Client: The target is a HicB-like antitoxin of toxin-antitoxin system domain-containing protein, from Bacteria candidate phyla.

Target sequence: MKKTIKELQFKVIIEQDEDGWYVASVPELEGCYTQGKTVEQVRERIKEVIRLVLETDKTAIKAKLQHPISTPNFLGIEDISIQYA

Starting minibinder: SEEELDRLMAVAGFLVLAGSTRMPELYEKSLEYAVRKMQREFGLEPEEARRVAERAAERLRREFEKDPEGRMSVREKARLAVEIFEEVVRER

Predicted complex (target, then binder):
Amino acid sequence: MKKTIKELQFKVIIEQDEDGWYVASVPELEGCYTQGKTVEQVRERIKEVIRLVLETDKTAIKAKLQHPISTPNFLGIEDISIQYA
Amino acid sequence: SEEELDRLMAVAGFLVLAGSTRMPELYEKSLEYAVRKMQREFGLEPEEARRVAERAAERLRREFEKDPEGRMSVREKARLAVEIFEEVVRER
């Protein structure tokens, strides 16, 4: 137990608004949002928020430890265009 | 300015978490992180930063409670958090 560090994966949704700012959110963790000027910045900032939740919310960490690797392995979110006339 | 907005954004995420959670321990830790960020980004003394953080988180919670059906998008909540935080900072 103590000699193994487990990798925990969370799905993160990153959106860009009309002004070019990025917002990251974590569906699995309520209230886990952040903003930034670049994708790299929001990726780093959201990790900090996730770590805070896991350090504090015993229910969240216990649930994640049962399924530490996010499944399904792929999540696709796409903009689908429909032509309308 | 973009630099000022970025500094507000660096703090706002922890205020959103504090305003969203019903767990006392997570609320306290979220404020603690917000305070640390405020000291780094705005140079506020710890006690003043704590008062600002508590006021901002409380206002955010009240706004979120007005939306029990969850009609606000993630982007709308994020923008509101920055606006409220900026307002509270100016009022100090």

Consultant: All structures and binding effects discussed here are inferred by computation, not observed in experiments.

Client: The first variant carries Asp6→Ala and Leu26→Ile. In binder helix 1, Asp6 touches the target's Lys37, hydrogen-bonds to its Gln41 and forms a salt bridge with its Arg45. Leu26, in helix 2, rests on target Val53 and Thr56. What happens?

Consultant: It is predicted to bind far more weakly than the starting design, which remains the incumbent, the best design so far. No reliable bound structure emerges. Alanine cannot make aspartate's polar contacts, a plausible cause, though the isoleucine may contribute.

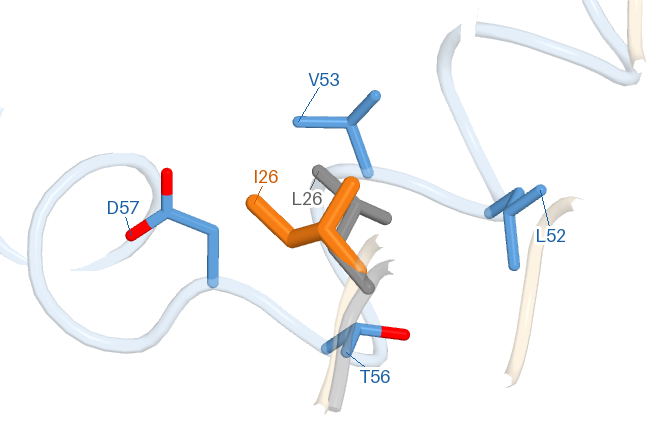
Leu26→Ile laid onto the earlier design's pose, with the old side chain in gray, the new one in orange, and target Leu52, Val53 and Thr56 in blue. Only one of the repeated predictions is pictured each time, with dashes for its possible hydrogen bonds; the description keeps to bonds found in a majority of the models.

Client: What about Met9→Thr with Ala78→Gln? Met9, in helix 1, lies against target Trp21, Gln35 and Gly36, and Ala78, in helix 4, against target Val23 and Gln35.

Consultant: The modelled interface deteriorates sharply, leaving no trustworthy pose, and the pair is dropped. Threonine may be too short to replace methionine, or glutamine too large for alanine's space.

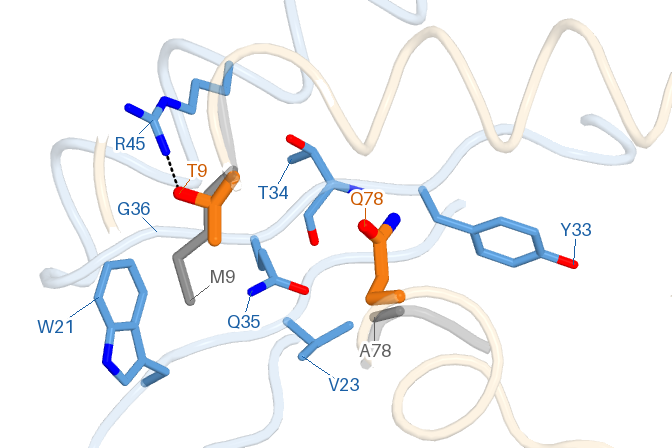
Met9→Thr and Ala78→Gln, with target Trp21, Val23, Gln35 and Gly36.

Client: And Leu17→Phe with Ala78→Val? Leu17, in helix 1, meets target Gly31, Leu52 and Val53, while Ala78 sits on target Val23 and Gln35.

Consultant: This is expected to be a much weaker binder, so the incumbent stays. Its placement on the target is uncertain. Both mutations add hydrophobic bulk, which suggests that at least one site has little spare room.

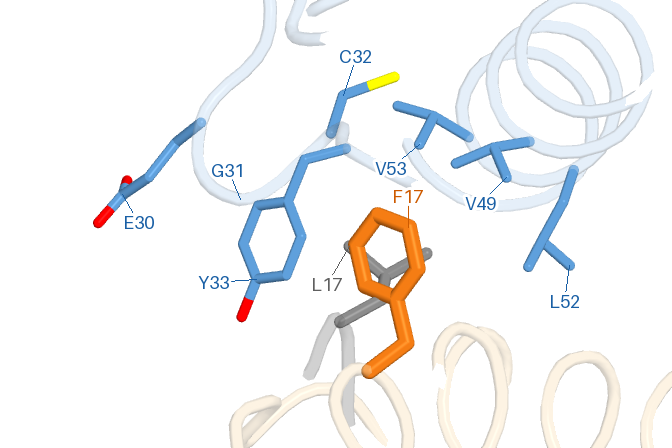
Leu17→Phe, with target Gly31, Leu52 and Val53.

Client: How does Val74→Tyr fare alone? This helix 4 valine contacts target Ser25 and Tyr33.

Consultant: It is predicted to be strongly deleterious and is discarded. There is no dependable structure to inspect, but a large aromatic ring probably does not fit where the compact valine sits.

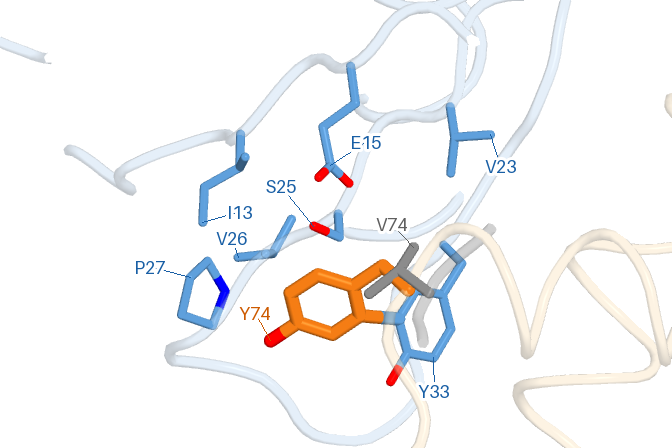
Val74→Tyr, with target Glu15, Val23, Ser25 and Tyr33.

Client: Next come Glu2→Trp and Asp6→Ile, both in helix 1. Glu2 leans on target Trp21, and Asp6 engages target Lys37, Gln41 and Arg45.

Consultant: Together they are predicted to weaken binding greatly, and neither is kept. No convincing complex forms in the model. Isoleucine, like alanine, would leave target Gln41 and Arg45 without their polar partner, although the bulky tryptophan could also be responsible.

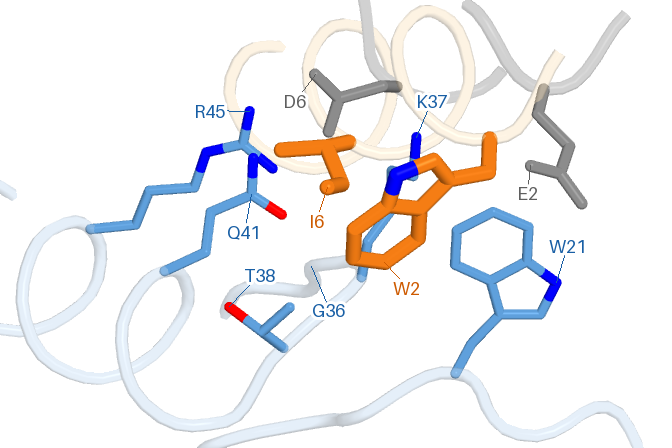
Asp6→Ile and Glu2→Trp laid onto the earlier design's pose, with target Trp21, Lys37, Gln41 and Arg45.

Client: What of Val16→Met with Glu25→His? Val16, in helix 1, contacts target Tyr33, and Glu25, in helix 2, only grazes target Thr56.

Consultant: The variant is predicted to bind more weakly and is set aside. Met16 still reaches target Tyr33 and His25 settles against target Thr56, but binder Lys77 loses its contact with that tyrosine. The longer methionine may disturb the packing around the ring, though its effect cannot be separated from the histidine's.

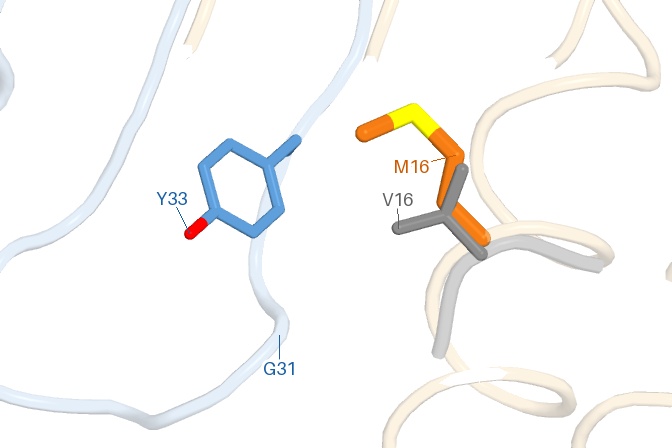
Val16→Met, with target Gly31 and Tyr33.

Client: Suppose Glu2→Ile is paired with Leu17→Phe. The glutamate touches target Trp21, and the leucine touches target Gly31, Leu52 and Val53.

Consultant: Predicted binding is far weaker, with no credible pose, so the incumbent holds. Both variants containing Phe17 fare badly, which points to crowding by the ring, but each has a second mutation.

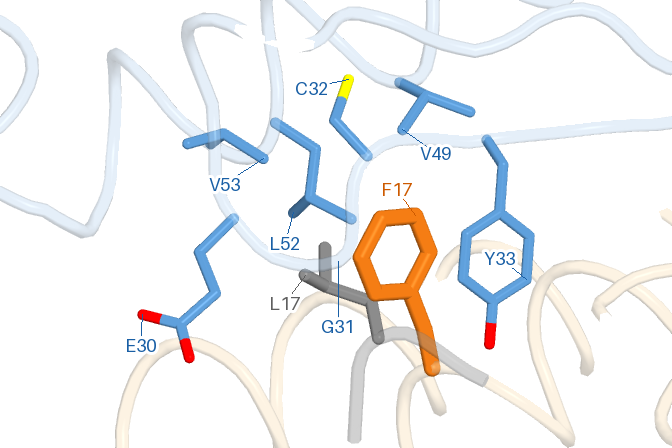
Leu17→Phe, with target Gly31, Val49, Leu52 and Val53.

Client: What does Arg75→Asn do? In helix 4, Arg75 makes a salt bridge with target Glu15 and touches target Asp17.

Consultant: It is predicted to be neutral, and the arginine stays. Asn75 gives up those interactions but hydrogen-bonds to target Glu15. One polar contact apparently stands in for another, so a positive charge seems dispensable here.

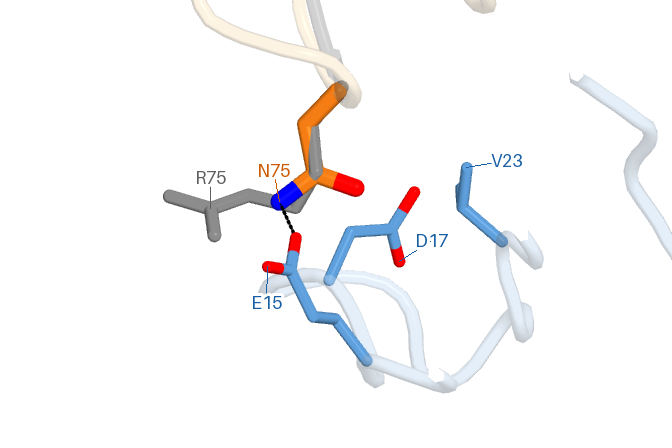
Arg75→Asn, with target Glu15, Asp17 and Val23.

Client: And Phe14→Tyr? That helix 1 ring lies across target Glu48, Val49 and Leu52.

Consultant: Binding is expected to be about the same, so phenylalanine is retained. Tyrosine preserves the packing and adds a hydrogen bond to target Glu48. That bond may only repay the cost of taking the hydroxyl out of water.

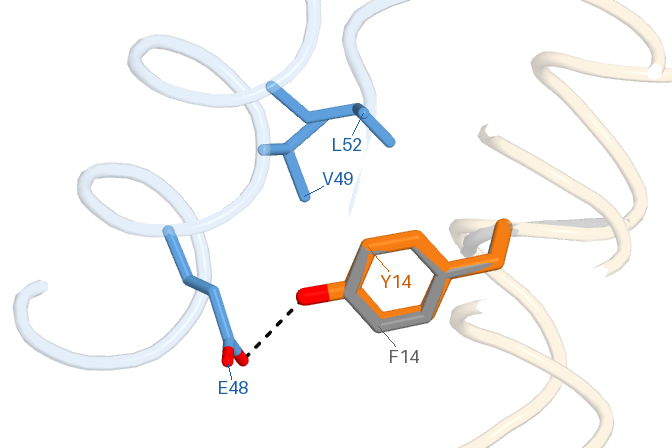
Phe14→Tyr, with target Glu48, Val49 and Leu52.

Client: Another variant combines Met9→Phe and Glu25→Tyr. Met9 nestles against target Trp21, Gln35 and Gly36, while Glu25 brushes target Thr56.

Consultant: The combination is predicted to weaken binding severely and is not adopted. Its bound arrangement is unresolved. A rigid ring may fit poorly where flexible methionine can bend, but the new tyrosine is also a suspect.

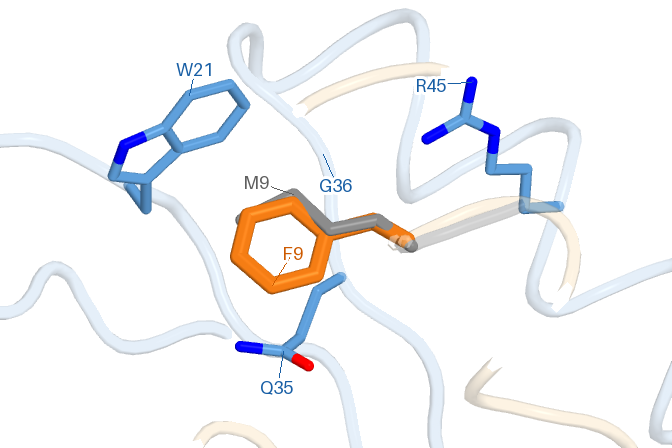
Met9→Phe, with target Trp21, Gln35 and Gly36.

Client: How about Leu17→His with Met23→Ser? Leu17 faces target Gly31, Leu52 and Val53, and Met23, in a binder loop, contacts target Asp57.

Consultant: That is expected to be a far weaker binder, and the starting design remains the incumbent. No pose is reliable enough to read. Polar histidine probably suits the hydrophobic patch poorly, and serine may forfeit the loop's packing.

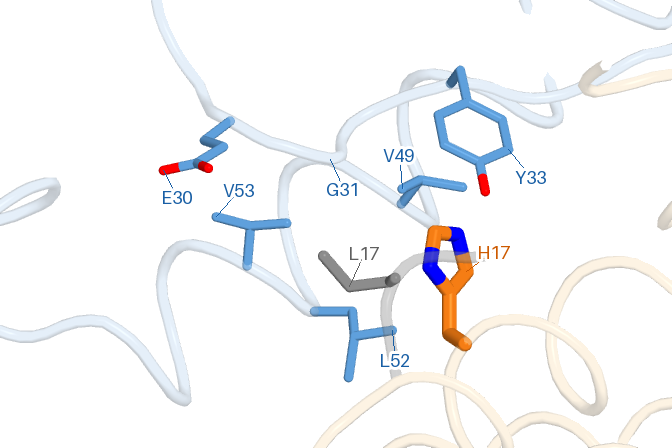
Leu17→His, with target Gly31, Val49, Leu52 and Val53.

Client: What happens with Ala10→Gly? This helix 1 alanine makes only glancing contact with target Arg45.

Consultant: The variant is predicted to bind more tightly and becomes the incumbent. Gly10 hardly touches that arginine either, but binder Asp6 gains a backbone hydrogen bond to it, while binder Leu26 loses contact with target Val53. Glycine usually costs helix stability, yet removing the methyl group may let the arginine approach the backbone.

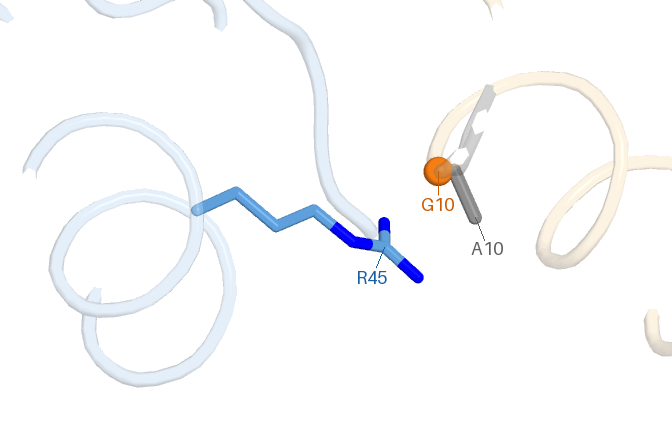
Ala10→Gly, with target Arg45.

Client: On that background, consider Val16→Ile and Val74→Ala. Both valines touch target Tyr33, and Val74 also meets target Ser25.

Consultant: The modelled interface improves, and both mutations are carried forward. Ile16 and Ala74 each contact target Tyr33, and binder Lys77 gains a hydrogen bond to it. Binder Leu26 regains target Val53, while binder Lys29 loses target Thr56. A little more bulk at one position and less at the other may seat the tyrosine better, though neither mutation can be credited alone.

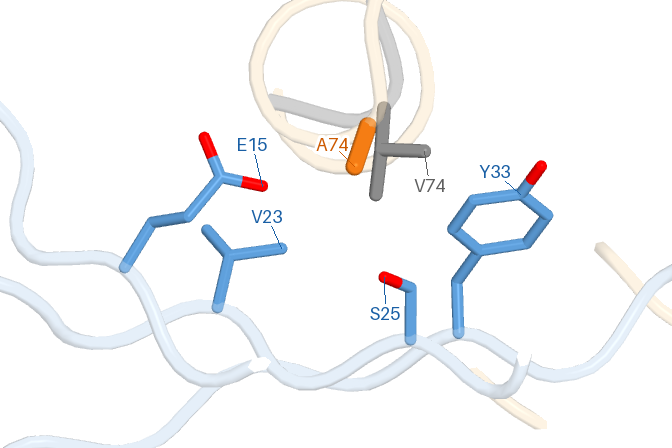
Val74→Ala, with target Val23, Ser25 and Tyr33.

Client: What about Gly10→Ala with Ala74→Pro? Gly10 skims target Arg45, and Ala74 rests on target Tyr33.

Consultant: Predicted binding is essentially unchanged, so Gly10 and Ala74 stay. Ala10 still only skims the arginine, and Pro74 contacts target Ser25 as well as Tyr33. Binder Asp6 loses its backbone hydrogen bond to target Arg45, and binder Arg75 its salt bridge with target Glu15. Proline's extra packing may offset those losses.

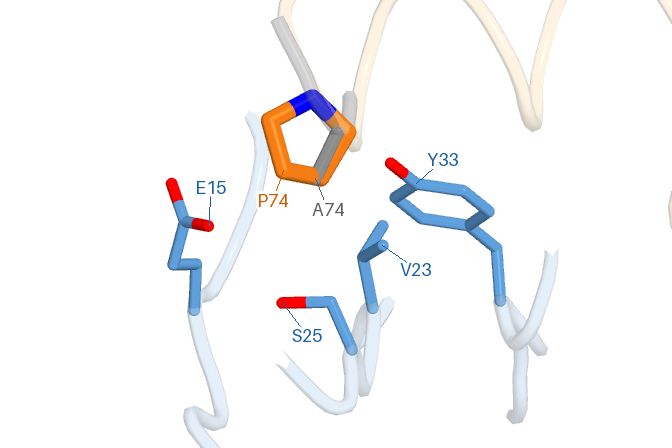
Ala74→Pro, with target Glu15, Ser25 and Tyr33.

Client: Now take Asp6→Asn with Ser20→Met. Asp6 touches target Lys37, hydrogen-bonds to target Gln41, and holds target Arg45 by a salt bridge and a backbone hydrogen bond. Ser20, also in helix 1, scarcely reaches target Glu30 and Gly31.

Consultant: The pair is predicted to strengthen binding, giving a new incumbent. Asn6 loses the salt bridge but hydrogen-bonds to target Gln41 and Arg45, keeps the backbone bond and touches target Trp21. Met20 lies against target Gly31 and Tyr33.

There are costs: binder Lys77 loses its hydrogen bond to target Tyr33, and binder Lys37 comes near the similarly charged target Arg45. Added packing with preserved hydrogen bonding at position 6 probably outweighs them, though each mutation's share is unknown.

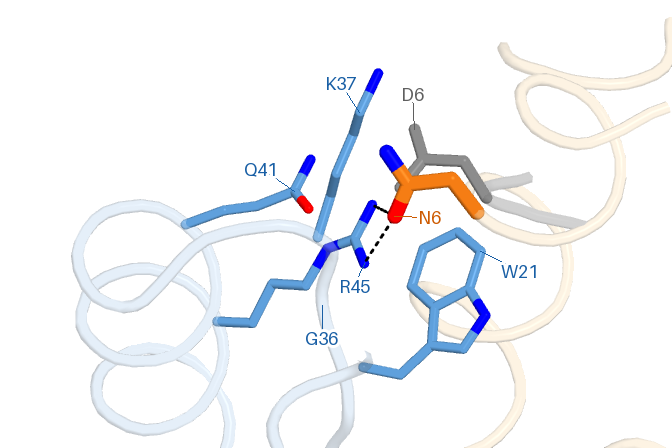
Asp6→Asn, with target Trp21, Lys37, Gln41 and Arg45.

Client: How do Met9→Leu and Gly10→Asp fare? In the incumbent, Met9 contacts target Trp21 and Gln35, and Gly10 is just within reach of target Arg45.

Consultant: Jointly they are predicted to be neutral, and neither is adopted. Leu9 keeps methionine's contacts. Asp10 forms a salt bridge with target Arg45 but sits near target Glu48, so attraction and repulsion may cancel. Elsewhere, the binder's own Tyr33 trades a hydrogen bond to target Glu55 for contact with target Glu48, binder Ala78 gains a backbone hydrogen bond to target Gln35, and binder Lys37 is no longer close to the arginine.

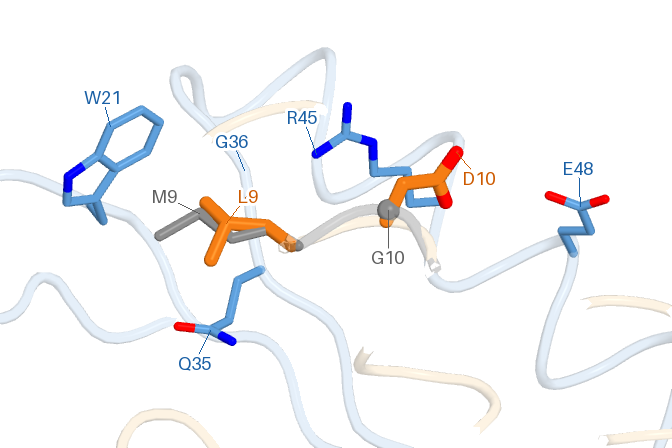
Met9→Leu and Gly10→Asp, with target Trp21, Gln35, Arg45 and Glu48.

Client: And Asn6→Ala alone? Asn6 touches target Trp21 and hydrogen-bonds to target Gln41 and Arg45.

Consultant: This variant is predicted to bind much more weakly, so asparagine stays. Ala6 retains only a faint contact with target Arg45. Binder Tyr33 also loses its hydrogen bond to target Glu55, while binder Met9 picks up target Gly36 and binder Lys37 is clear of the arginine. The missing hydrogen bonds at position 6 are the likeliest cause, consistent with the earlier variants carrying alanine or isoleucine there.

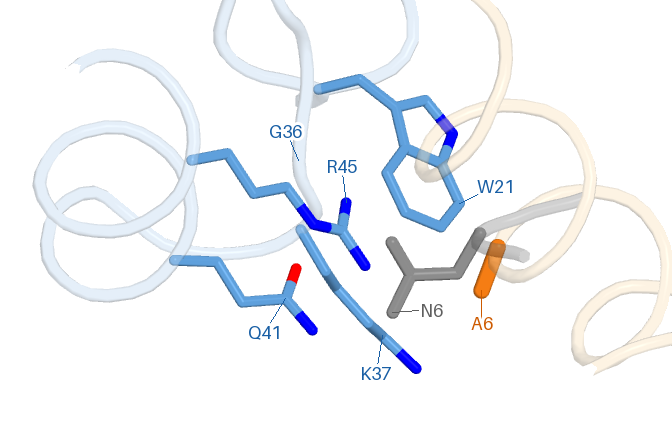
Asn6→Ala, with target Trp21, Gln41 and Arg45.

Client: Which design comes out best overall?

Consultant: The incumbent carrying Asp6→Asn, Ala10→Gly, Val16→Ile, Ser20→Met and Val74→Ala. It is predicted to bind far more tightly than the starting design, and its interface is modelled with confidence.

Its sequence is: SEEELNRLMGVAGFLILAGMTRMPELYEKSLEYAVRKMQREFGLEPEEARRVAERAAERLRREFEKDPEGRMSAREKARLAVEIFEEVVRER

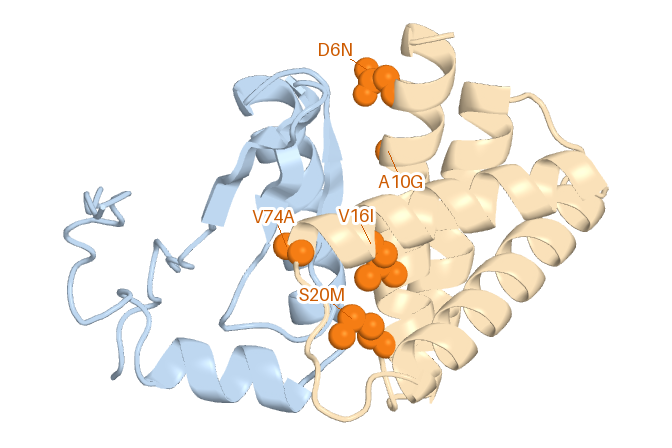
The whole final complex, with the target in pale blue, the binder in pale orange and the side chains that differ from the start as orange spheres.

Client: So what does this target want from a binder?

Consultant: The predictions favor a side chain at binder position 6 that can hydrogen-bond with target Gln41 and Arg45. Asparagine serves, so a negative charge appears unnecessary. Nearby, they favor glycine at position 10 and a flexible hydrophobic residue at position 9 against target Trp21 and Gln35, either methionine or perhaps leucine.

Around target Tyr33, the favored combination is binder Ile16 and Met20 with a compact residue at position 74. The target helix bearing Val49, Leu52 and Val53 is covered by binder Leu17, Leu26 and an aromatic ring at position 14, where phenylalanine and tyrosine do about equally well. Position 75 accepts arginine or asparagine opposite target Glu15.

The clearest things to avoid are alanine at binder position 6 and tyrosine at 74. With less certainty, because they come only in paired mutations, the predictions also disfavor isoleucine at 6, threonine or phenylalanine at 9, methionine at 16, rings at 17, bulky hydrophobic residues at 2, and valine or glutamine in place of Ala78. An extra hydrogen bond or salt bridge does not by itself guarantee tighter predicted binding.